# A nanobody against Kunitz trypsin inhibitor 3

On Kunitz trypsin inhibitor 3 from Arabidopsis thaliana, this nanobody covers a largely hydrophobic patch of strands and two neighboring loops, one rich in glycine and lysine, the other in serine and branched hydrophobic residues. The structures and binding effects described here all come from computation, not experiment.

Target sequence: ADATPSQVVLDIAGHPVQSNVQYYIIPAKIGTGGGLIPSNRNLSTQDLCLNLDIVQSSSPFVSGLPVTFSPLNTKVKHVQLSASLNLEFDSTVWLCPDSKVWRIDHSVQLRKSFVSIGGQKGKGNSWFQIQEDGDAYKLMYCPISSIVACINVSLEIDDHGVRRLVLSTDQSFVVKFQKAYDSNSNCNLKSNSRMFLFL

Starting nanobody: QLQLVESGGGLVQAGGSMRLSCAASGTIVDYEFGWHRQAPGKQRELVARIIFDFGAADDSVKGRFTISRDNTKNTVYLQMNSLKVEDTAVYYCAAVDIGARYGGGYDYDYWGQGTQVTVSS

Predicted complex (target, then binder):
């Protein structure tokens, strides 16, 4: 079909982002870091699977782990703007026992709402939306059936220089979506690395 | 079973301020809270909600009421400023566990017994 719905999210190639297909989430401004990866909240921990939050790689050459988008309406094949969805890292190189579903994990001690893994699809702390931000996109935490406005997912540099995804009312992390390659894709890009993150 | 106890209500003159508290019997960090009110002969209405540290007030009280929480004290607050006679009502604190909830439900599971606020002219 030649029709492109006006309400769909587009990848960097201008194609609709497909439900349940792997994409890298990358910064909209080239050269401002790489893709998204899990990382321990406490970098001094010896348990590499403990409290895995979502962070941006500091290297623009690292695409991060691929992510799939699962809309609330399971019948839609394309990700729609401002529609509720779950996100999940979907990588063949995952060694921790925790779920890879994104969720909000609020830290009373640090007074921050981290975007983390270990969620479950359909639970109230795991509902997100994608909204426009100029010619790119932003991620929002949007609890279903709440009068609280959606809250931006933003980047915050912690005391150790780690670029962590957190909820914020003031700032947003502006992103684009790059379809991950499969074995049958013809792609002219020289590198599309998957970073195996197990810290 | 989370138990909620409201306090801080009473009589106040119009234009005045009042702060309500909602003490919870356990850890509240994963709960969404709402303050509701019910005036005599009226339906109960939501006036403010808070999830994590992000609160919002209904348009009818926006700019006058502020919801907040202290997770270390397991307490949720409603600061009410510029009170009007029409704010007279019983105020209820309500909560729902966000992490255990599936689907699009929006009703609160736990309710307090309420605290009376009376605004005199």
């Amino acid at each position: 079909a030649d029709a492109t719905p006006s309400q769909v999210v587009l990848d960097i190639a201008g194609h609709p982002v497909q439900s349940n297909v792997q994409y890298y989430i990358i910064p909209a401004k080239i050269g401002t870091g790489g893709g998204l990866i899990p990382s321990n909240r406490n970098l001094s921990t010896q348990d590499l699977c403990l409290n895995l939050d979502i962070v941006q790689s500091s290297s623009p050459f690292v695409s991060g782990l691929p992510v799939t988008f699962s809309p609330l309406n399971t019948k839609v094949k394309h990700v729609q703007l401002s529609a509720s969805l779950n996100l999940e890292f979907d990588s063949t190189v995952w060694l921790c026992p925790d779920s890879k579903v994104w969720r909000i994990d609020h830290s009373v001690q640090l007074r921050k709402s981290f975007v983390s893994i270990g969620g479950q699809k359909g639970k109230g702390n795991s509902w997100f939306q994608i909204q426009e931000d100029g010619d790119a996109y932003k991620l929002m935490y949007c609890p279903i059936s709440s009068i609280v406005a959606c809250i931006n997912v933003s980047l915050e540099i912690d005391d150790h220089g780690v670029r962590r995804l957190v909820l914020s009312t003031d700032q947003s992390f502006v992103v684009k979506f790059q379809k991950a390659y499969d074995s049958n894709s013809n792609c002219n890009l020289k590198s599309n690395s998957r970073m195996f993150l197990f810290l | 079973q989370l138990q909620l106890v409201e306090s801080g209500g009473g009589l106040v003159q119009a234009g005045g301020s009042m702060r309500l508290s909602c003490a919870a019997s356990g850890t509240i960090v994963d709960y969404e809270f709402g303050w509701h009110r019910q005036a005599p002969g009226k339906q109960r209405e939501l006036v403010a909600r808070i999830i994590f540290d992000f609160g919002a007030a209904d348009d009818s009280v926006k700019g006058r009421f502020t919801i907040s929480r202290d997770n270390t004290k397991n307490t949720v607050y409603l600061q009410m400023n510029s009170l009007k006679v029409e704010d007279t009502a019983v105020y209820y604190c309500a909560a729902v566990d966000i992490g255990a909830r599936y689907g699009g439900g929006y009703d609160y599971d736990y309710w307090g017994q309420g605290t009376q606020v009376t605004v005199s002219s």

Numbering runs sequentially along each chain, without an antibody scheme. Residues belong to the binder unless marked as the target's. Each variant is built on and compared with the template, meaning the best design so far.

## CDR2 and CDR3

The first variant combines A57Y in CDR2 with V96G in CDR3, where neither original residue steadily touches the target. Its predicted binding is on par with the template's. Tyr57 only grazes target Val148 and Gly96 makes no lasting contact, so both positions seem peripheral.

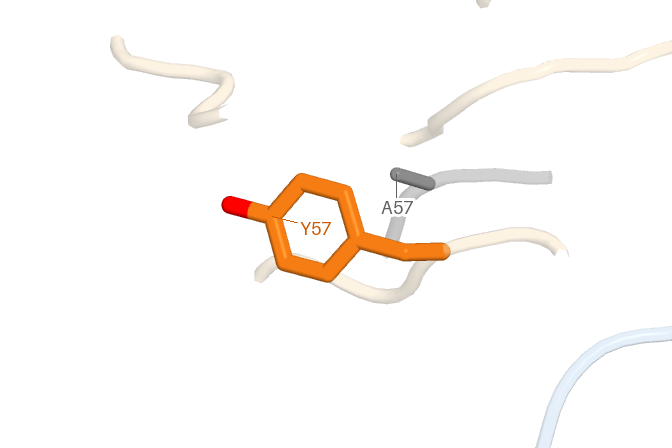
A57Y, with the old side chain gray and the new one orange; target residues, blue in the close-ups, are too distant to be drawn here. The close-ups each come from a single predicted structure, whose polar contacts are dashed; the text follows the consensus of the predictions, so the two can differ.

Next come F54N and I98K. In CDR2, Phe54 rests against target Ile151, Leu167 and Thr169; in CDR3, Ile98 touches target Gly124 and Asn125, with a backbone hydrogen bond to the glycine. Against the template, the pair is predicted to make a far poorer binder. The nanobody can no longer be placed reliably. Lost hydrophobic packing is a plausible cause, but the mutations cannot be separated here.

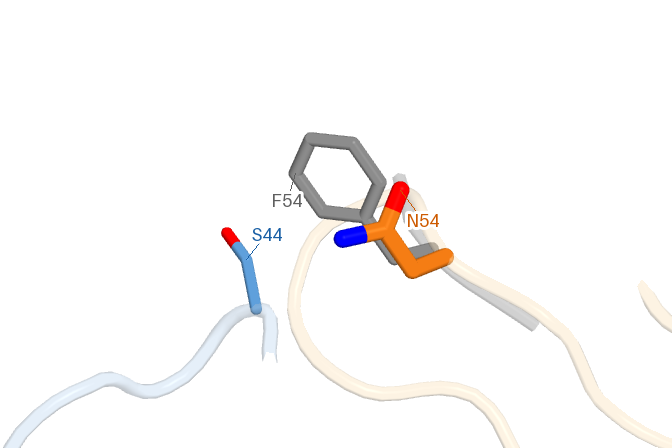
F54N, with the old binder laid onto the new pose and target Ser44 drawn.

D53F and R101F replace Asp53, which brushes target His106, and Arg101, which shares a backbone hydrogen bond with target Gly124. Under these mutations, the interface is expected to become neither stronger nor weaker. Phe53 meets target His106, and Phe101 meets target Gln120, Gly122 and Lys123. Lost hydrogen bonds, including that from Arg49 to target Ser146, may offset this packing.

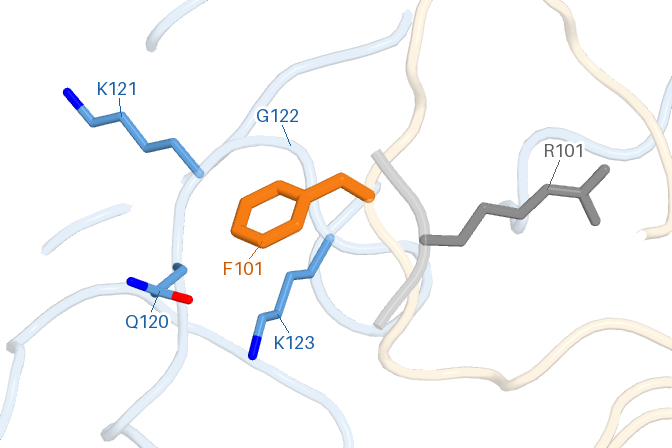
R101F beside target Gln120, Lys121, Gly122 and Lys123.

F54E alone puts a carboxylate where the ring meets target Ile151, Leu167 and Thr169. Modeling suggests that it greatly loosens binding. Again, no trustworthy pose emerges. This patch probably needs a nonpolar partner, since burying a polar or charged group strips away water without replacing its hydrogen bonds.

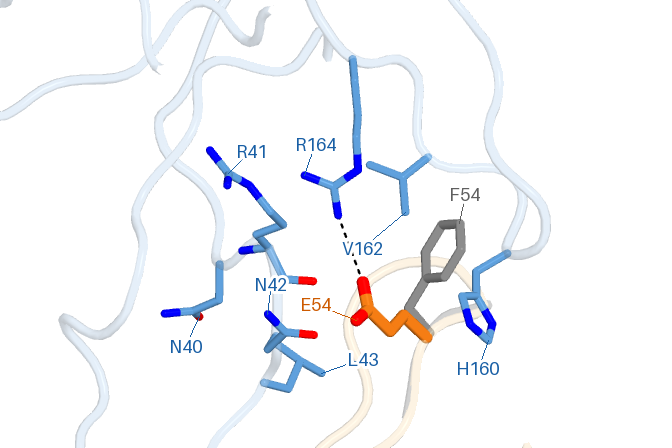
F54E, with the old binder laid onto the new pose, near target residues including Arg41, Leu43, His160 and Arg164.

G104P changes a CDR3 glycine that only skims target Ile144 and Ser145. Were the binder to take it on, the predicted result would be improved binding, and this variant becomes the template. Pro104 settles against target Leu72 and Trp127. Its ring offers them nonpolar surface and restricts the backbone, either of which may help in this version of the loop.

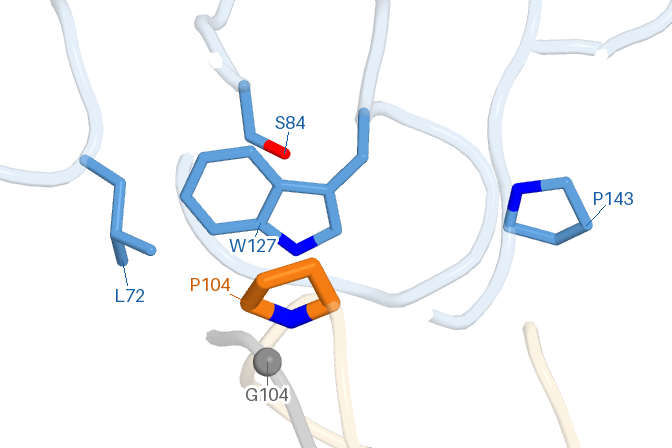
G104P, with the old binder laid onto the new pose, near target Leu72, Ser84, Trp127 and Pro143.

P104Y presents a larger, aromatic ring where proline meets target Leu72 and Trp127. The computed verdict is slightly weakened binding. Tyr104 keeps target Leu72 but trades target Trp127 for Ile144, perhaps fitting this spot less neatly.

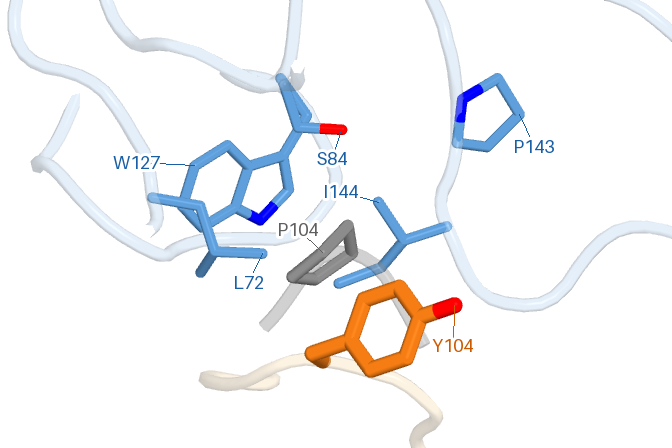
P104Y among target Leu72, Ser84, Trp127, Pro143 and Ile144.

F52I alters the CDR2 residue nestled among target Ile104, His106, Tyr141 and Leu167. The predicted complex is looser than the template's. Of those four, Ile52 reaches only the histidine. Hydrophobicity alone appears insufficient: a short, branched side chain cannot span the same surface as a flat ring.

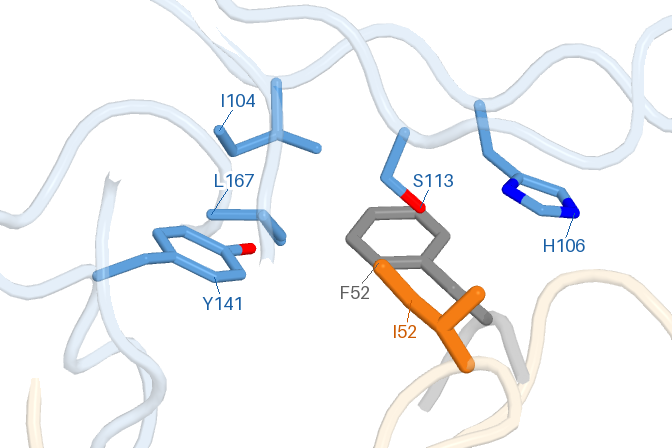
F52I among target Ile104, His106, Ser113, Tyr141 and Leu167.

## The target's Gly122 and Val148 loops

Y102E replaces a CDR3 tyrosine that hydrogen-bonds to target Gln120 and lies along target Gly122 and Lys123. Against the template, it is predicted to leave binding about unchanged. Glu102 forms a salt bridge with target Lys123, while Gly99 loses its backbone hydrogen bond to that lysine. Surface salt bridges compete with water, so this one may merely repay what is lost.

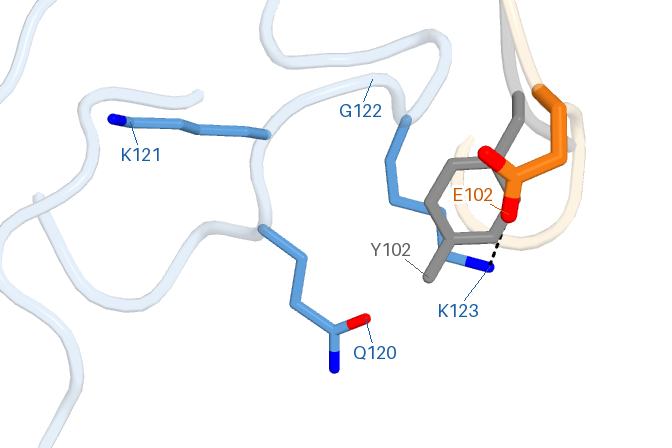
Y102E beside target Gln120, Lys121, Gly122 and Lys123.

E32V and G99Q arrive together. Glu32, in CDR1, has no stable contact, and Gly99 makes its backbone hydrogen bond to target Lys123. With this pair, the interface is expected to become slightly stronger, and both mutations enter the template. Val32 touches target Val148, Gln99 keeps the bond, and Tyr108 reaches target Ile147. The contacts do not establish which mutation helps.

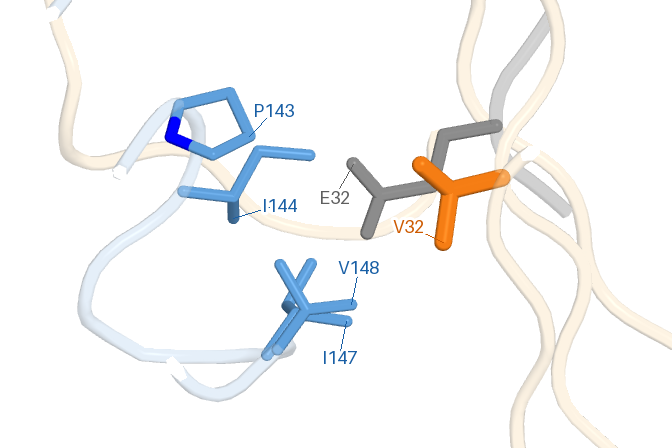
E32V near target Pro143, Ile144, Ile147 and Val148.

R101Y and G103I change residues whose backbones hydrogen-bond to target Gly124 and Gly122, respectively. The modeled complex suggests slightly looser binding. Tyr101 hydrogen-bonds to target Gln120 and lies against target Gly122 and Lys123, while Ile103 reaches target Leu72. Both original backbone bonds disappear, but with other contacts also shifting, the cause is uncertain.

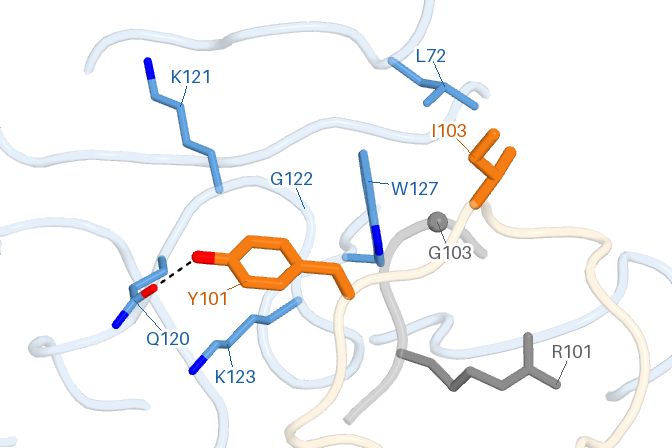
R101Y and G103I near target Leu72, Gln120 through Lys123, and Trp127.

G103N changes only the glycine bonded to target Gly122. Were the binder to adopt it, a loss of binding would be expected. Asn103 merely brushes target Leu72, Gly122 and Trp127. Tyr102 takes over the backbone bond but releases target Gln120, and Gln99 loses its bond to target Lys123. Asparagine may rearrange the loop while contributing little packing of its own.

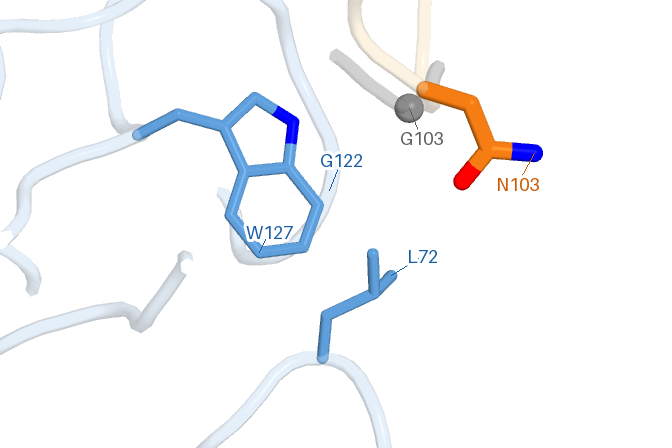
G103N near target Leu72, Gly122 and Trp127.

V32D substitutes an acid for the valine touching target Val148. Binding is computed to be essentially unchanged. Asp32 only grazes target Ile144, while Arg49 gains hydrogen bonds to the backbone of target Val148 and Ala149. Either these compensate, or the valine's contact is worth little.

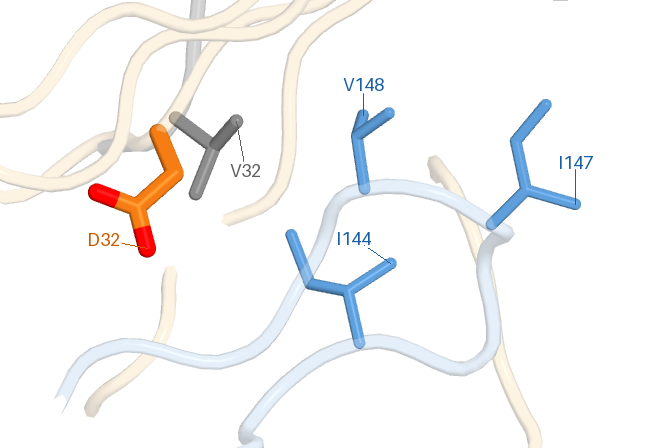
V32D near target Ile144, Ile147 and Val148.

I98V trims one carbon from the residue against target Gly124 and Asn125. Predicted binding is level with the template's. Val98 loses touch with target Asn125 but retains both packing and the backbone hydrogen bond at target Gly124, which apparently suffices.

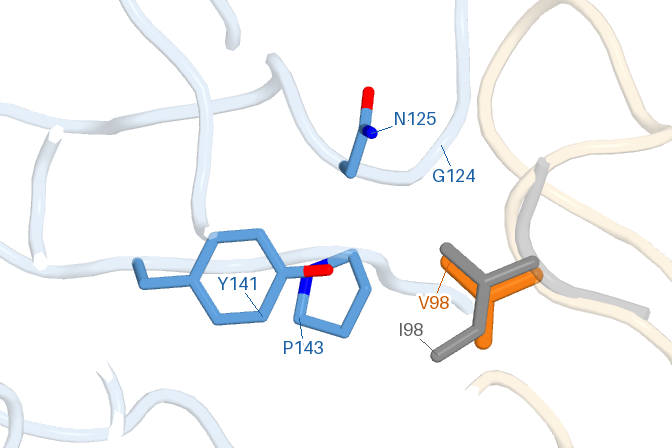
I98V near target Gly124, Asn125, Tyr141 and Pro143.

Y102E returns, now with P104G. Tyr102 contacts target Gln120, Gly122 and Lys123; Pro104 sits against target Leu72 and Trp127 and shares a backbone hydrogen bond with target Ser145. Compared with the template, the pair is predicted to make about as good a binder. Both new residues make only glancing contacts, while Val96 gains target Ile144 and Phe52 regains target Tyr141. The contacts do not clearly explain this tolerance; proline's earlier benefit may depend on its neighbors.

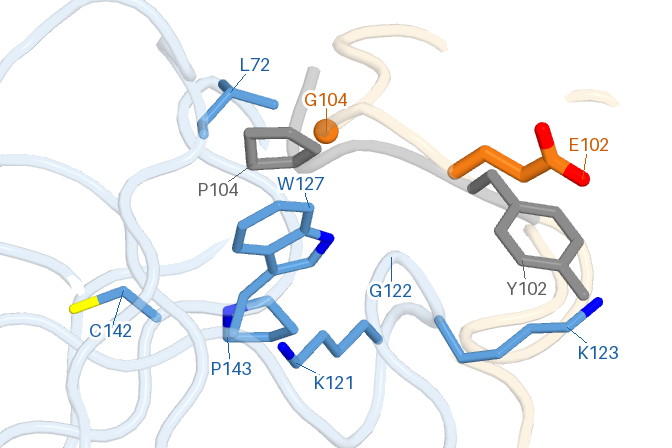
Y102E and P104G near target residues including Leu72, Gly122, Lys123 and Trp127.

R49F and Q99L replace Arg49, currently just skimming target Ile147, Val148 and Ala149, and Gln99, whose backbone bonds to target Lys123. Under these mutations, the modeled interface grows neither stronger nor weaker. Phe49 lies against target Val148 and Ala149, and Leu99 keeps the bond while reaching target Asn125. Ile51 and Ile98 meanwhile release target Val148 and Asn125, respectively, so packing seems mostly redistributed.

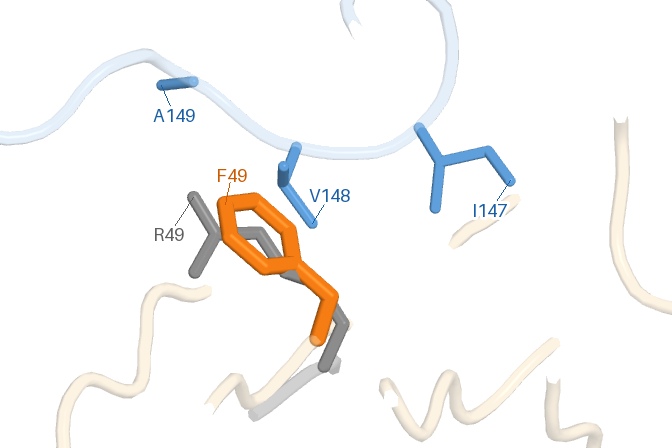
R49F beside target Ile147, Val148 and Ala149.

## Around target His106, Ile144 and Leu72

V29Q lengthens the CDR1 residue resting on target His106 and Val108. The modeled complex suggests no real change in binding. Gln29 keeps only target Val108, implying that the histidine contact is dispensable here.

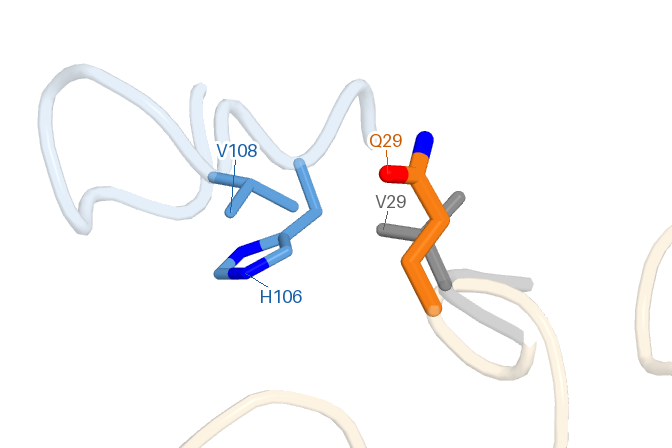
V29Q beside target His106 and Val108.

D53H and Y106M come next. Asp53 lightly touches target His106 and Arg111, while the binder's Tyr106 leans on target Ile144 and makes a backbone hydrogen bond to target Ser146. Were both adopted, the predicted result would probably be a loss of binding. Met106 preserves both interactions, and His53 presses against target His106, Arg111 and Lys112. Removing an acid near basic residues might be costly, but the earlier D53F variant tolerates that, so the cause remains open.

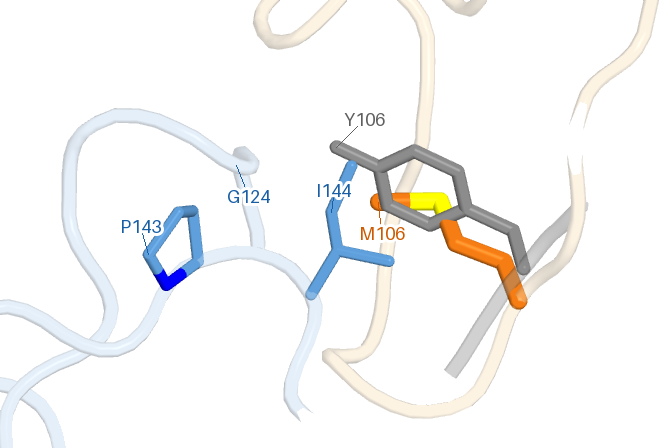
Y106M near target Gly124, Pro143 and Ile144.

V29H places an imidazole ring where valine meets target His106 and Val108. The computed verdict is that binding is probably weakened. His29 keeps both contacts and adds a hydrogen bond to the backbone of target His106, while framework Asn71 loses target Val108. These changes do not explain the result, since the V29Q variant also loses that framework contact.

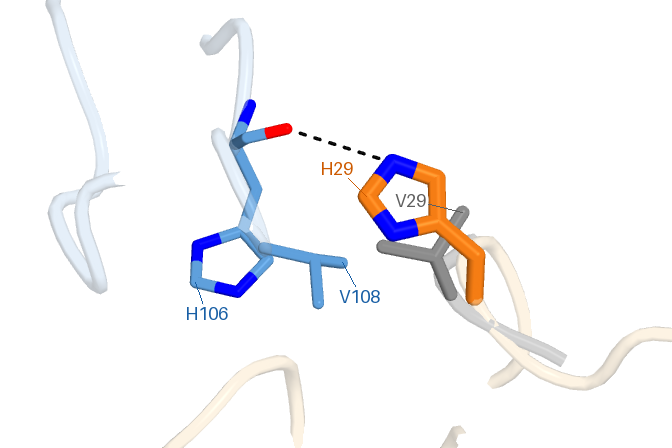
V29H beside target His106 and Val108.

V32E and G103R replace the valine touching target Val148 and the glycine bonded to target Gly122. The predicted complex is tighter than the template's, and both mutations are kept. The pose shifts: Arg103 lies against target Leu72, Glu32 grazes target Pro143 and Ile144, and Arg49 and Ile98 gain hydrogen bonds to the backbone of target Ala149 and Asn125, respectively. Arginine's long, flexible stem may suit this site better than isoleucine or asparagine, but no variant isolates its effect.

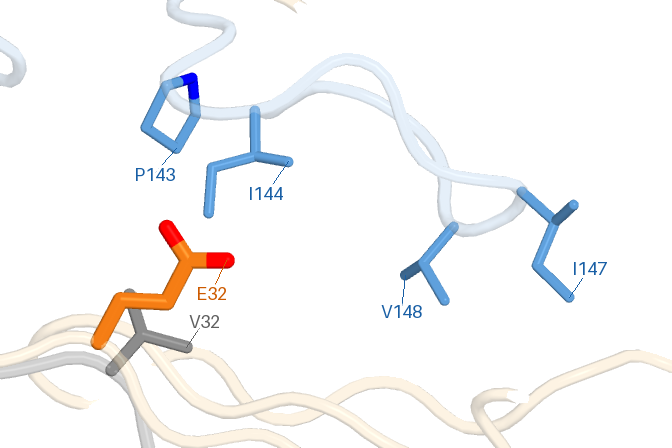
V32E near target Pro143, Ile144, Ile147 and Val148.

## The whole interface

This last variant is the best overall, with a confidently modeled interface and predicted binding far better than the starting nanobody's. It carries G99Q, G103R and G104P, with position 32 back at its original glutamate.

Final nanobody: QLQLVESGGGLVQAGGSMRLSCAASGTIVDYEFGWHRQAPGKQRELVARIIFDFGAADDSVKGRFTISRDNTKNTVYLQMNSLKVEDTAVYYCAAVDIQARYRPGYDYDYWGQGTQVTVSS

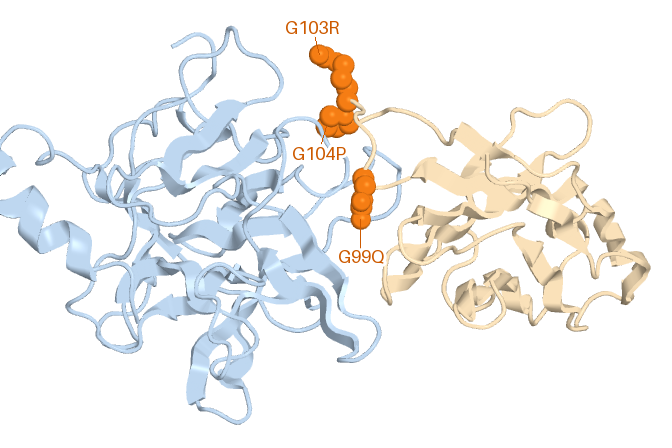
The final complex, with the target pale blue, the binder pale orange and side chains that differ from the start as orange spheres.

The predictions most clearly favor two aromatic anchors in CDR2: Phe52 across target Ile104, His106, Tyr141 and Leu167, and Phe54 against target Ile151 and Leu167 through Thr169. They argue against shrinking the first to isoleucine or making the second acidic, and probably against other polar residues there.

In CDR3, they favor a backbone that hydrogen-bonds along target Gly122, Gly124 and Asn125, as residues 98, 100 and 102 do in the final model. Beside target Leu72 and Trp127, the favored combination is a long Arg103 and a compact Pro104, although proline's advantage seems to depend on context. Asparagine at 103 is disfavored, as is tyrosine at 104, more mildly.

Positions 32, 49, 99 and 102 appear to accept quite different side chains, while position 29 tolerates valine or glutamine but probably not histidine. At these positions, an added contact does not reliably improve predicted binding, so the predictions favor preserving the two aromatic anchors and the fit of CDR3 above all.